# Substitutions in a minibinder against a TnsA-like endonuclease subunit

The target is the TnsA-like heteromeric transposase endonuclease subunit from Mycobacteriaceae.

Target sequence: MTRVLACVDGSVQNLQVSSDVGSVQLEHTTPIREFFSWPGKRNYEGLYWSSTNRRHVEFESLLEREYLLAADNASDIVAIAAQPLALLWPRDTRGNRDHVADFFVRLANGDGRLVDVRSAKGAEKHAEQSALTRRVCDEIGWDYEVFTGLHPELAHNLRWLAGYRHDRSAPPTEVSGGTWPLAMFCTIPCPC

Starting binder: MKTYTLEELQRLGIRLNPKNVRALKGVPVTVEIRERDGRYTVELRDEDGNVLASARYTDPPEIVPIKVNTDHPRAEHAERVFAGVIFWLLRQ

Predicted structure:
Amino acid sequence: MTRVLACVDGSVQNLQVSSDVGSVQLEHTTPIREFFSWPGKRNYEGLYWSSTNRRHVEFESLLEREYLLAADNASDIVAIAAQPLALLWPRDTRGNRDHVADFFVRLANGDGRLVDVRSAKGAEKHAEQSALTRRVCDEIGWDYEVFTGLHPELAHNLRWLAGYRHDRSAPPTEVSGGTWPLAMFCTIPCPC
Amino acid sequence: MKTYTLEELQRLGIRLNPKNVRALKGVPVTVEIRERDGRYTVELRDEDGNVLASARYTDPPEIVPIKVNTDHPRAEHAERVFAGVIFWLLRQ
């Protein structure tokens, strides 16, 4: 009875969780926050230009921006959508609030991955919600990832390559994501 | 047939993104809901009766396409408000 709420190509979708949801092109969604306010998230940090999508993707925290940096540099991710859906729990479910996922990514092999971005403390605090979300993803056939950050050295290097440089300087941009071992991404599949 | 202002829907608990509601300030709108035999027609209208957005669906709905009057200067914001109303109705 859990439902998936999304807007895909101008159509509102209110689907019961099933394996059939896996066929929905969630990489083509309008971010859920465009339609309604969601409690507990009031900061809007900005837009990240994604070379993968060839368009901007929304983020709501620096940690989400860090995820986008990693995902945009992963060779196996072919599309990234922000706030792709809300999970609507059954009305008689106590203590659970509807959950807006942070990202959905489409992999080159056709698989889907739902992503929640949380600090390490946030991941512990919301472990029950993440467990429920993982069960939904298992039923649909998506991977599910709780991203809590990159290794500090990798995060530093990705920020340098992605142009954090314009905060203080403008060093040359290198298209060299393939020169770094993708296994250093804590949340991204092996390098091609 | 039921007709609501956005203020009435907000009192009933709808939580629309406030940037879209603010963008329609000065364009008073109503939501009209008609039902016949499990077929729903929902329309967002301005004061002059122009339809800014509409949708039709049958119960139980899973996919609801939204038709938008793209000529209206506030069309994008009207679409967002209307989609939010549709989401809210589907949860009722």
């Amino acid at each position: 009875m859990t439902r998936v709420l999304a807007c895909v190509d101008g159509s509102v979708q209110n689907l019961q969780v099933s394996s059939d949801v896996g066929s929905v092109q969630l990489e083509h969604t309008t971010p859920i926050r465009e339609f309604f306010s969601w409690p507990g998230k009031r900061n809007y940090e900005g837009l990240y230009w994604s070379s993968t999508n060839r368009r901007h993707v929304e983020f709501e925290s620096l940690l989400e921006r860090e995820y986008l940096l990693a995902a945009d540099n992963a060779s196996d991710i072919v599309a990234i959508a922000a706030q792709p859906l809300a999970l609507l729990w059954p009305r008689d479910t106590r203590g659970n609030r509807d959950h807006v996922a942070d990202f959905f990514v489409r992999l080159a092999n056709g698989d889907g991955r739902l992503v929640d971005v949380r600090s390490a403390k946030g991941a512990e605090k919301h472990a029950e919600q993440s467990a429920l979300t993982r069960r939904v993803c298992d039923e649909i056939g998506w991977d599910y990832e709780v991203f809590t950050g990159l290794h500090p050295e990798l995060a530093h290097n990705l920020r340098w390559l992605a142009g954090y440089r314009h905060d203080r300087s403008a060093p040359p941009t290198e298209v060299s994501g393939g020169t770094w071992p993708l296994a250093m991404f804590c949340t991204i599949p092996c390098p091609c | 047939m039921k007709t609501y202002t956005l203020e009435e829907l907000q009192r009933l608990g709808i939580r629309l993104n406030p940037k879209n509601v603010r963008a329609l300030k000065g364009v008073p709108v109503t939501v009209e809901i008609r039902e016949r035999d499990g077929r729903y027609t929902v329309e967002l209208r301005d004061e002059d009766g122009n339809v800014l957005a509409s949708a039709r669906y049958t119960d139980p709905p899973e996919i609801v396409p939204i038709k938008v009057n793209t000529d209206h200067p506030r069309a994008e914001h009207a679409e967002r408000v209307f989609a939010g109303v549709i989401f809210w109705l589907l949860r009722q």

Every structure and outcome here is a computational prediction rather than a laboratory measurement.

## N20H+I86T

In the binder, Asn20 on helix 2 hydrogen-bonds to the backbone of target Glu34, and Ile86 on helix 3 rests against target Val12. Predicted binding is essentially unchanged, so the starting design remains the incumbent, the best so far. His20 also hydrogen-bonds to Glu34 and Thr86 still meets Val12, suggesting that each can fill its predecessor's role.

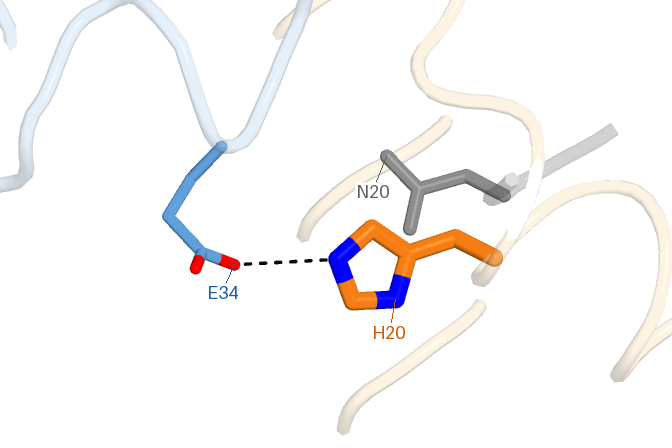
N20H beside target Glu34, with the old side chain gray, the new one orange and target residues blue. Throughout, dashed lines are the polar contacts of just the one model drawn; only those that persist from model to model count as bonds in the text.

## P18L+I66T

Binder Pro18, in helix 2, grazes target Ser37, while loop residue Ile66 pairs its backbone with target Gly10 and leans on target Val12. The mutant scores far below the incumbent. It has no reliable predicted pose, so the cause is uncertain: losing proline's rigidity or isoleucine's nonpolar bulk could matter.

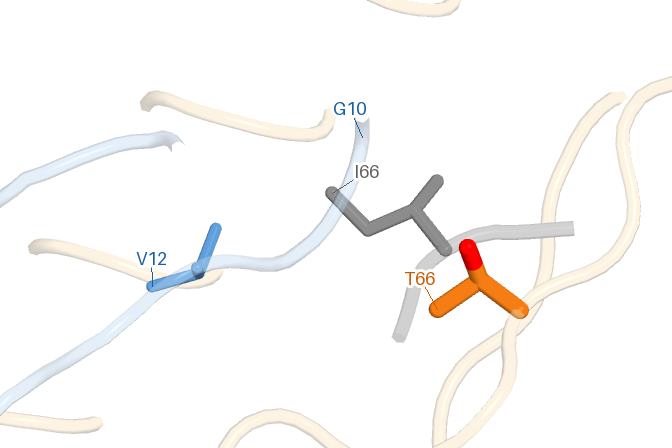
I66T near target Gly10 and Val12, with the mutant overlaid on the earlier pose.

## L16E+E62R

Both substitutions fall in binder loops. Leu16 brushes target Phe35, Phe36 and Ser37; Glu62 bonds backbone to backbone with target Asn14 and touches target Leu15. Predicted binding is reduced. The new residues keep these contacts, although binder Ile66 leaves target Val12 and binder Leu90 gains a backbone hydrogen bond to target Arg3. A charge beside the phenylalanines may be unfavorable.

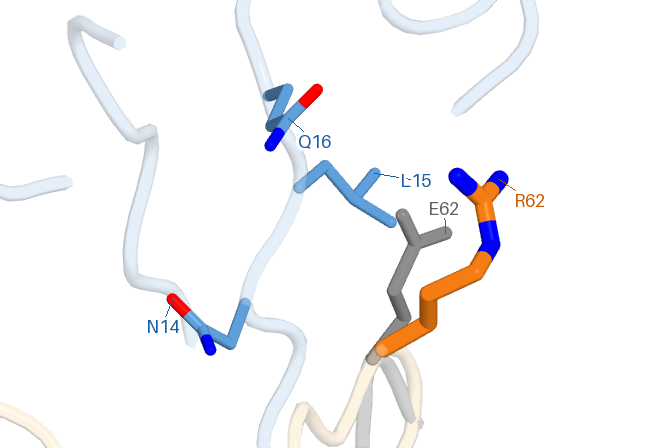
E62R with target Asn14, Leu15 and Gln16.

## V64Y+A83G

Val64, on binder strand 5, shares a backbone hydrogen bond with target Val12, and Ala83, on helix 3, lies against target Phe35. By the model, this mutant is far less likely to bind, and it cannot be placed with confidence. Tyrosine might crowd the strand pairing, while glycine removes a methyl group and could loosen the helix.

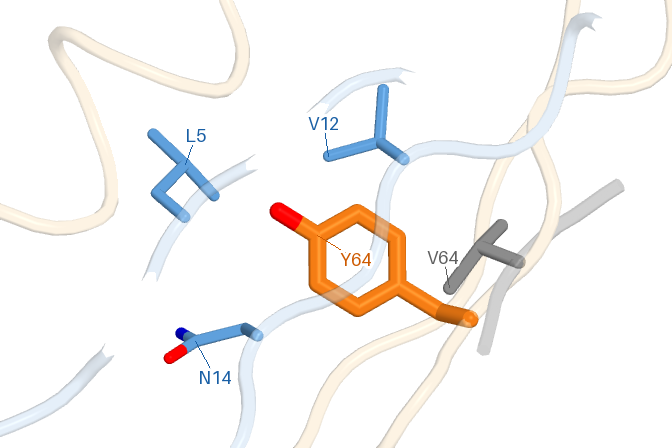
V64Y among target Leu5, Val12 and Asn14.

## E32Q+I63T

Binder Glu32, on strand 2, has no lasting target contact, whereas Ile63, on strand 5, packs against target Gln13. The mutant outperforms the incumbent in silico and replaces it. Thr63 keeps the packing and adds a hydrogen bond to Gln13, though binder Ile66 slips off target Val12. Threonine plausibly suits both the strand and its polar neighbor, but Gln32 could contribute indirectly.

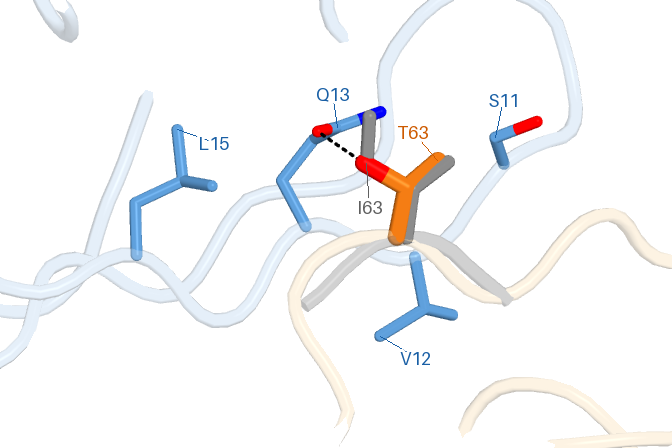
I63T with target Ser11, Val12, Gln13 and Leu15.

## T3I+R80K

Thr3, on binder strand 1, makes no consistent contact with the target. Arg80, on helix 3, forms a salt bridge with target Glu34 and touches target Phe35. The mutant scores level with the incumbent, which stays. Lys80 preserves both interactions, as another long, positive side chain might, while binder Lys19 loses its own bridge to Glu34.

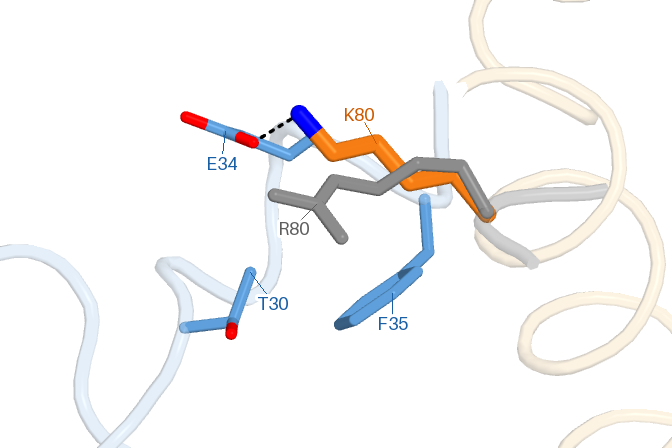
R80K near target Thr30, Glu34 and Phe35.

## T63I+E76K

Here binder Thr63, hydrogen-bonded to target Gln13, reverts to isoleucine, and Glu76, on helix 3 without a stable target partner, reverses charge. The pair is expected to reduce affinity. Ile63 still packs against Gln13 but cannot supply the hydrogen bond. This supports a role for the threonine hydroxyl, although Lys76 may share responsibility.

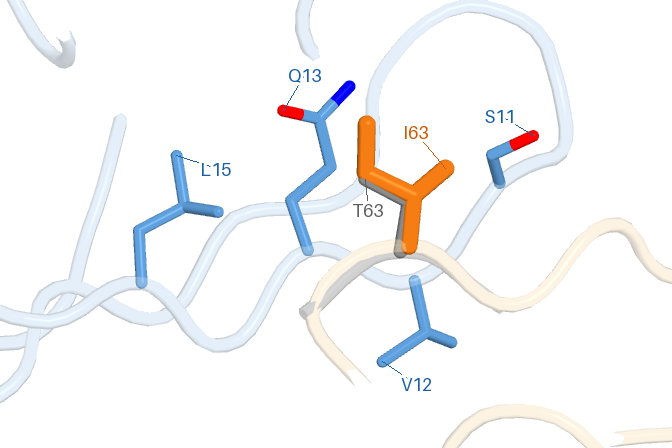
T63I alongside target Ser11, Val12, Gln13 and Leu15.

## P61Y+L90Y

Both original binder residues meet target Asn14: Pro61, in a loop, through a backbone hydrogen bond, and Leu90, on helix 3, through packing. This mutant underperforms in silico. Tyr61 reaches target Arg3, Asn14 and Gln16, and Tyr90 meets Arg3, Val12 and Asn14. However, binder Glu62 and Thr63 lose their hydrogen bonds to the target, suggesting that the bulky rings disturb the neighboring strand pairing.

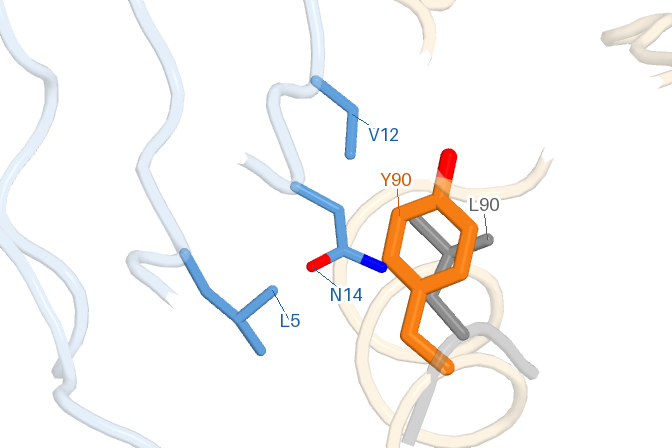
L90Y with target Leu5, Val12 and Asn14.

## L16E+E62N

Binder Leu16, lightly touching target Phe35 through Ser37, again becomes glutamate, while Glu62, against target Asn14 and Leu15, becomes asparagine. The mutant scores below the incumbent. Both positions retain their contacts, but binder Asn17 stops packing against Phe35. Glu16 is common to this mutant and L16E+E62R, making it a suspect, though both also remove Glu62.

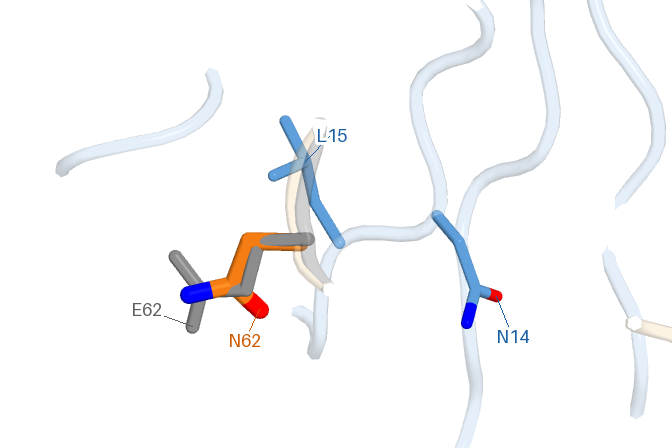
E62N beside target Asn14 and Leu15.

## R15F+N17L

In one binder loop, Arg15 pairs its backbone with target Ser37. Nearby Asn17 hydrogen-bonds to the backbones of target Arg33 and Phe35 and nestles against Glu34 through Phe36. Predicted binding is sharply reduced. Phe15 keeps its backbone bond and packs against Ser37, but Leu17 only touches Glu34. Leucine lacks asparagine's amide, which probably anchors this loop to the target backbone.

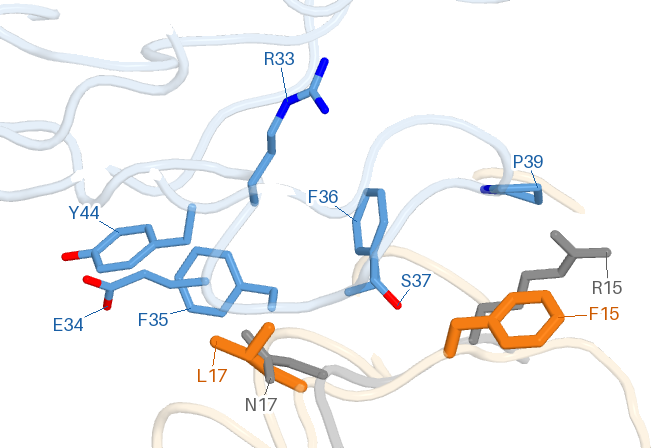
R15F and N17L with target Arg33 through Ser37, Pro39 and Tyr44.

## P61K+R80A

Binder Pro61 makes a backbone hydrogen bond with target Asn14, and Arg80 engages target Glu34 and Phe35. The mutant is less likely to bind, by the model. Ala80 hardly reaches either partner and cannot form the salt bridge. Lys61 touches target Gln16, while binder Pro60 picks up a bond to Asn14 and Glu62 loses its own. Both lost charge pairing and a shifted loop could contribute.

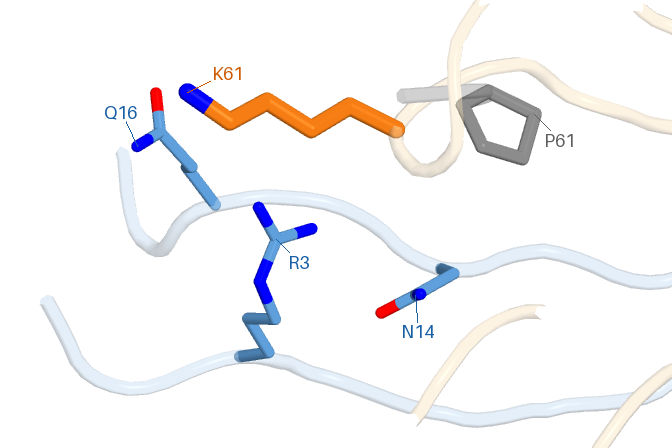
P61K near target Arg3, Asn14 and Gln16.

## P28G+F82H

Neither binder Pro28, in a loop, nor Phe82, on helix 3, holds a persistent target contact. The substitutions are expected to enhance affinity, and the mutant becomes the incumbent. Gly28 and His82 gain no partners, while binder Phe87 and Arg91 lose touch with target Cys7 and Leu5, respectively. The contacts do not explain the improvement.

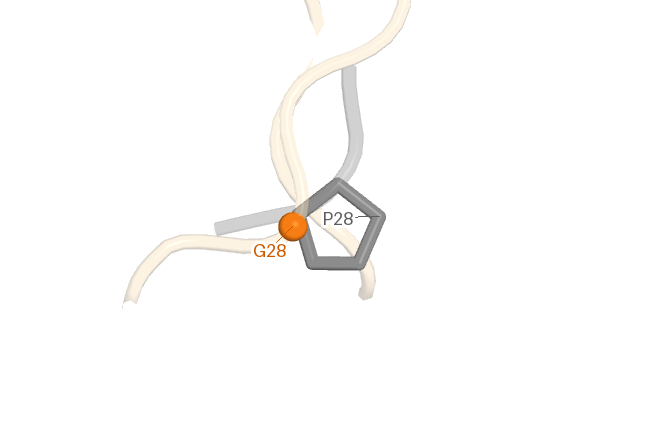
P28G, with no target residue close enough to be drawn.

## E62G+F87A

Binder Glu62 meets target Asn14 and Leu15. Phe87, on helix 3, sits in a hydrophobic pocket of target Leu5, Ala6, Val12, Ile32, Phe35 and Phe36. The mutant underperforms by a wide margin in silico. Ala87 reaches only Leu5 and Phe36. Gly62 keeps just its backbone bond, and binder Pro61 and Thr63 lose their hydrogen bonds. An underfilled pocket is a likely cause, perhaps compounded by a looser loop.

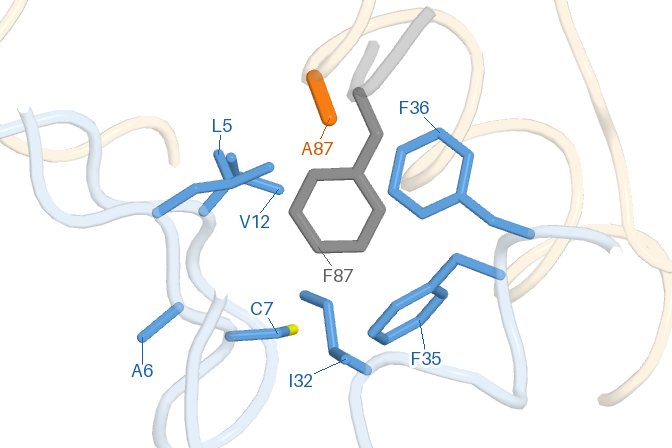
F87A among target Leu5, Ala6, Cys7, Val12, Ile32, Phe35 and Phe36.

## F87Y+R91E

Binder Phe87 occupies the hydrophobic pocket, and Arg91, a helical turn away, packs against target Leu88 and forms a salt bridge with target Asp98. Predicted binding falls steeply. Tyr87 hydrogen-bonds to Asp98 and touches Leu88, but gives up target Ala6, Val12, Ile32 and Phe35. Glu91 puts a negative charge beside Asp98, so repulsion probably adds to poorer packing.

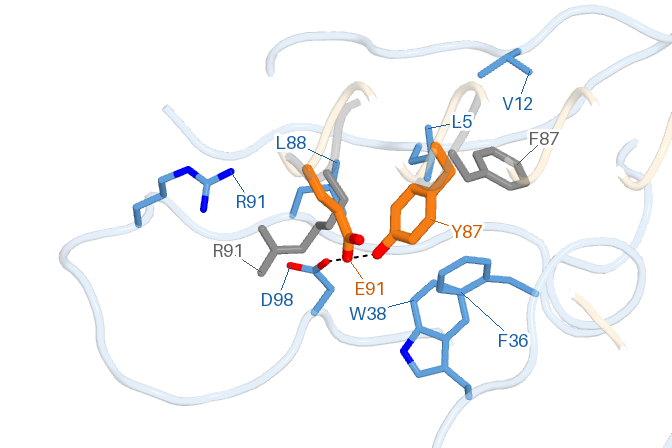
F87Y and R91E with target Leu5, Val12, Phe36, Trp38, Leu88, Arg91 and Asp98.

## F87Y+Q92D

The pocket residue Phe87 again becomes tyrosine, now with a substitution at the binder's terminal Gln92, which makes a backbone hydrogen bond with target Arg91. The mutant scores below the incumbent. Asp92 keeps that bond, but Tyr87 packs only against target Leu5 and Phe36. Both Tyr87 mutants lose the same pocket contacts, suggesting that the hydroxyl fits poorly.

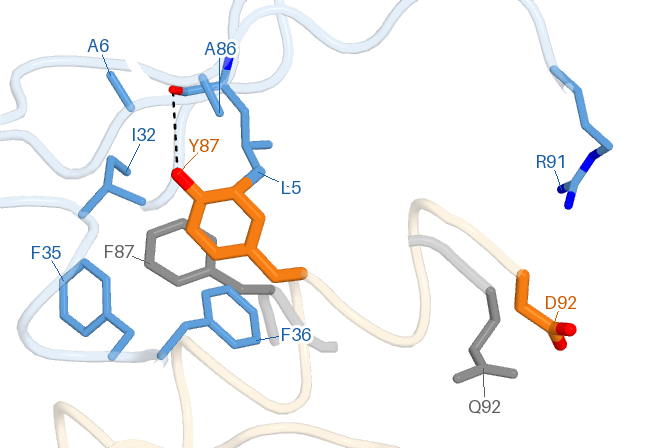
F87Y and Q92D with target Leu5, Ala6, Ile32, Phe35, Phe36, Ala86 and Arg91.

## I14M+L90A

Binder Ile14, in a loop, has no regular target partner; Leu90 rests on target Leu5 and Asn14. This pair is expected to reduce affinity. Met14 adds no contact, and Ala90 keeps Asn14 but loses Leu5. Binder Glu62 and Gln92 also shed contacts. Alanine may be too short here, although an indirect effect of Met14 remains possible.

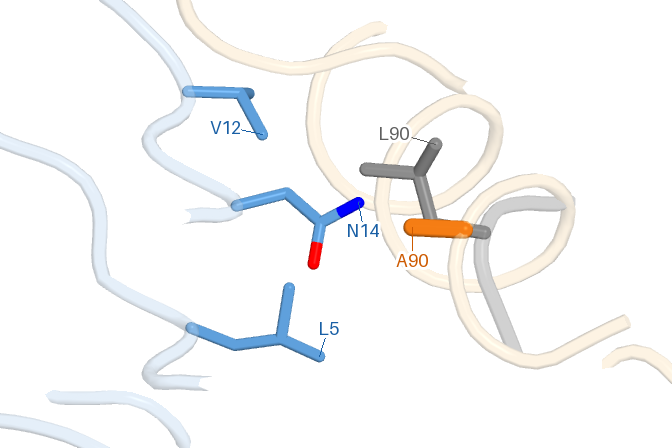
L90A near target Leu5, Val12 and Asn14.

## I66L+L90Q

Binder Ile66 pairs its backbone with target Gly10, while Leu90 covers target Leu5 and Asn14. By the model, the mutant is much less likely to bind. Leu66 adds packing against target Gly10 and Val12. Gln90 trades its packing for a hydrogen bond to Asn14, and binder Phe87 loses target Ile32. A polar amide may be a poor neighbor for the hydrophobic pocket, though Leu66 cannot be cleared.

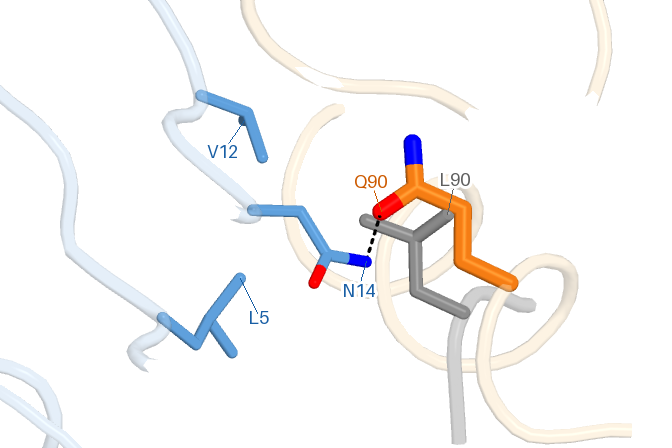
L90Q with target Leu5, Val12 and Asn14.

## T41V+R80K

Thr41, on binder strand 3, has no sustained target contact, and Arg80 lies against target Glu34 and Phe35. Predicted binding is improved, and this mutant takes over as the incumbent. Lys80 keeps the packing and the salt bridge, while binder Lys19 again loses its bridge to Glu34. Contacts offer no explanation. Since R80K brought no gain alongside T3I, Val41 may help by stabilizing its strand, but the backgrounds differ.

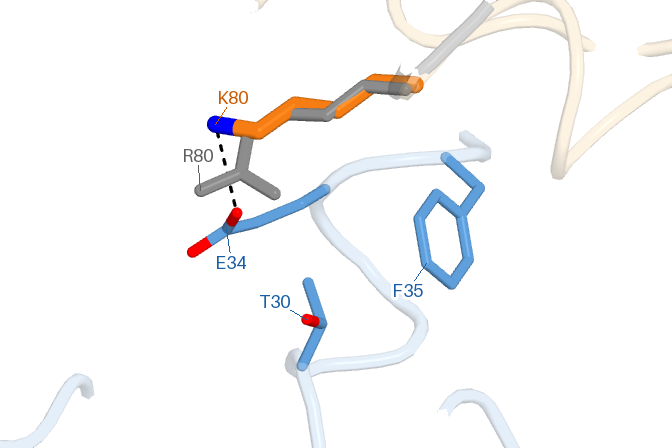
R80K beside target Thr30, Glu34 and Phe35.

## The resulting design

The best design carries P28G+E32Q+T41V+I63T+R80K+F82H. It scores far above the starting binder, with a confidently predicted interface.

Final binder: MKTYTLEELQRLGIRLNPKNVRALKGVGVTVQIRERDGRYVVELRDEDGNVLASARYTDPPETVPIKVNTDHPRAEHAEKVHAGVIFWLLRQ

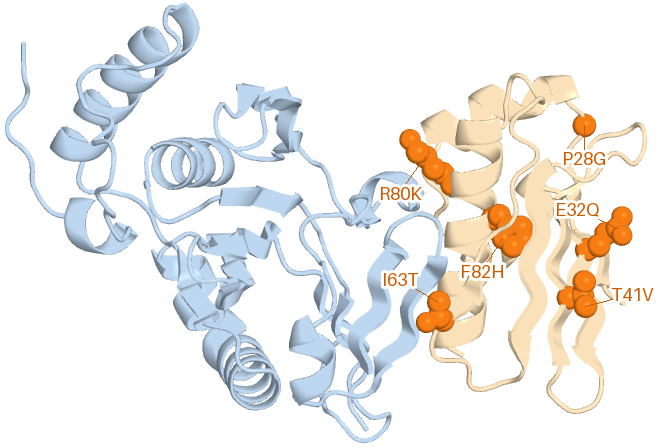
The final complex, with the target pale blue, the binder pale orange and side chains that differ from the start shown as orange spheres.

## What the target wants from a binder

Because the substitutions came in pairs, individual preferences are inferences. The predictions favor phenylalanine at binder position 87, filling the pocket formed by target Leu5, Ala6, Val12, Ile32, Phe35 and Phe36. Around it they favor Ala83, isoleucine or threonine at 86, and a medium-sized nonpolar leucine at 90.

They also favor backbone pairing between binder residues 61 to 66 and the target stretch from Gly10 to Asn14, with Pro61, Val64 and Ile66 retained and Thr63 offering a hydroxyl to target Gln13. On the other side, binder Arg15 and Asn17 hold the backbone of target residues 33 to 37, with asparagine or histidine at 20 bonding to target Glu34. Positive side chains suit the acidic sites: lysine or arginine at binder position 80 for target Glu34, and arginine at 91 for target Asp98.

The models argue against shrinking or hydroxylating binder Phe87, placing acids at 16 or 91, replacing Asn17 with a hydrophobe, and putting bulky rings at 61, 64 or 90. Above all, they favor keeping the pocket filled and the backbone bonds intact, even when a substitution offers new contacts in exchange.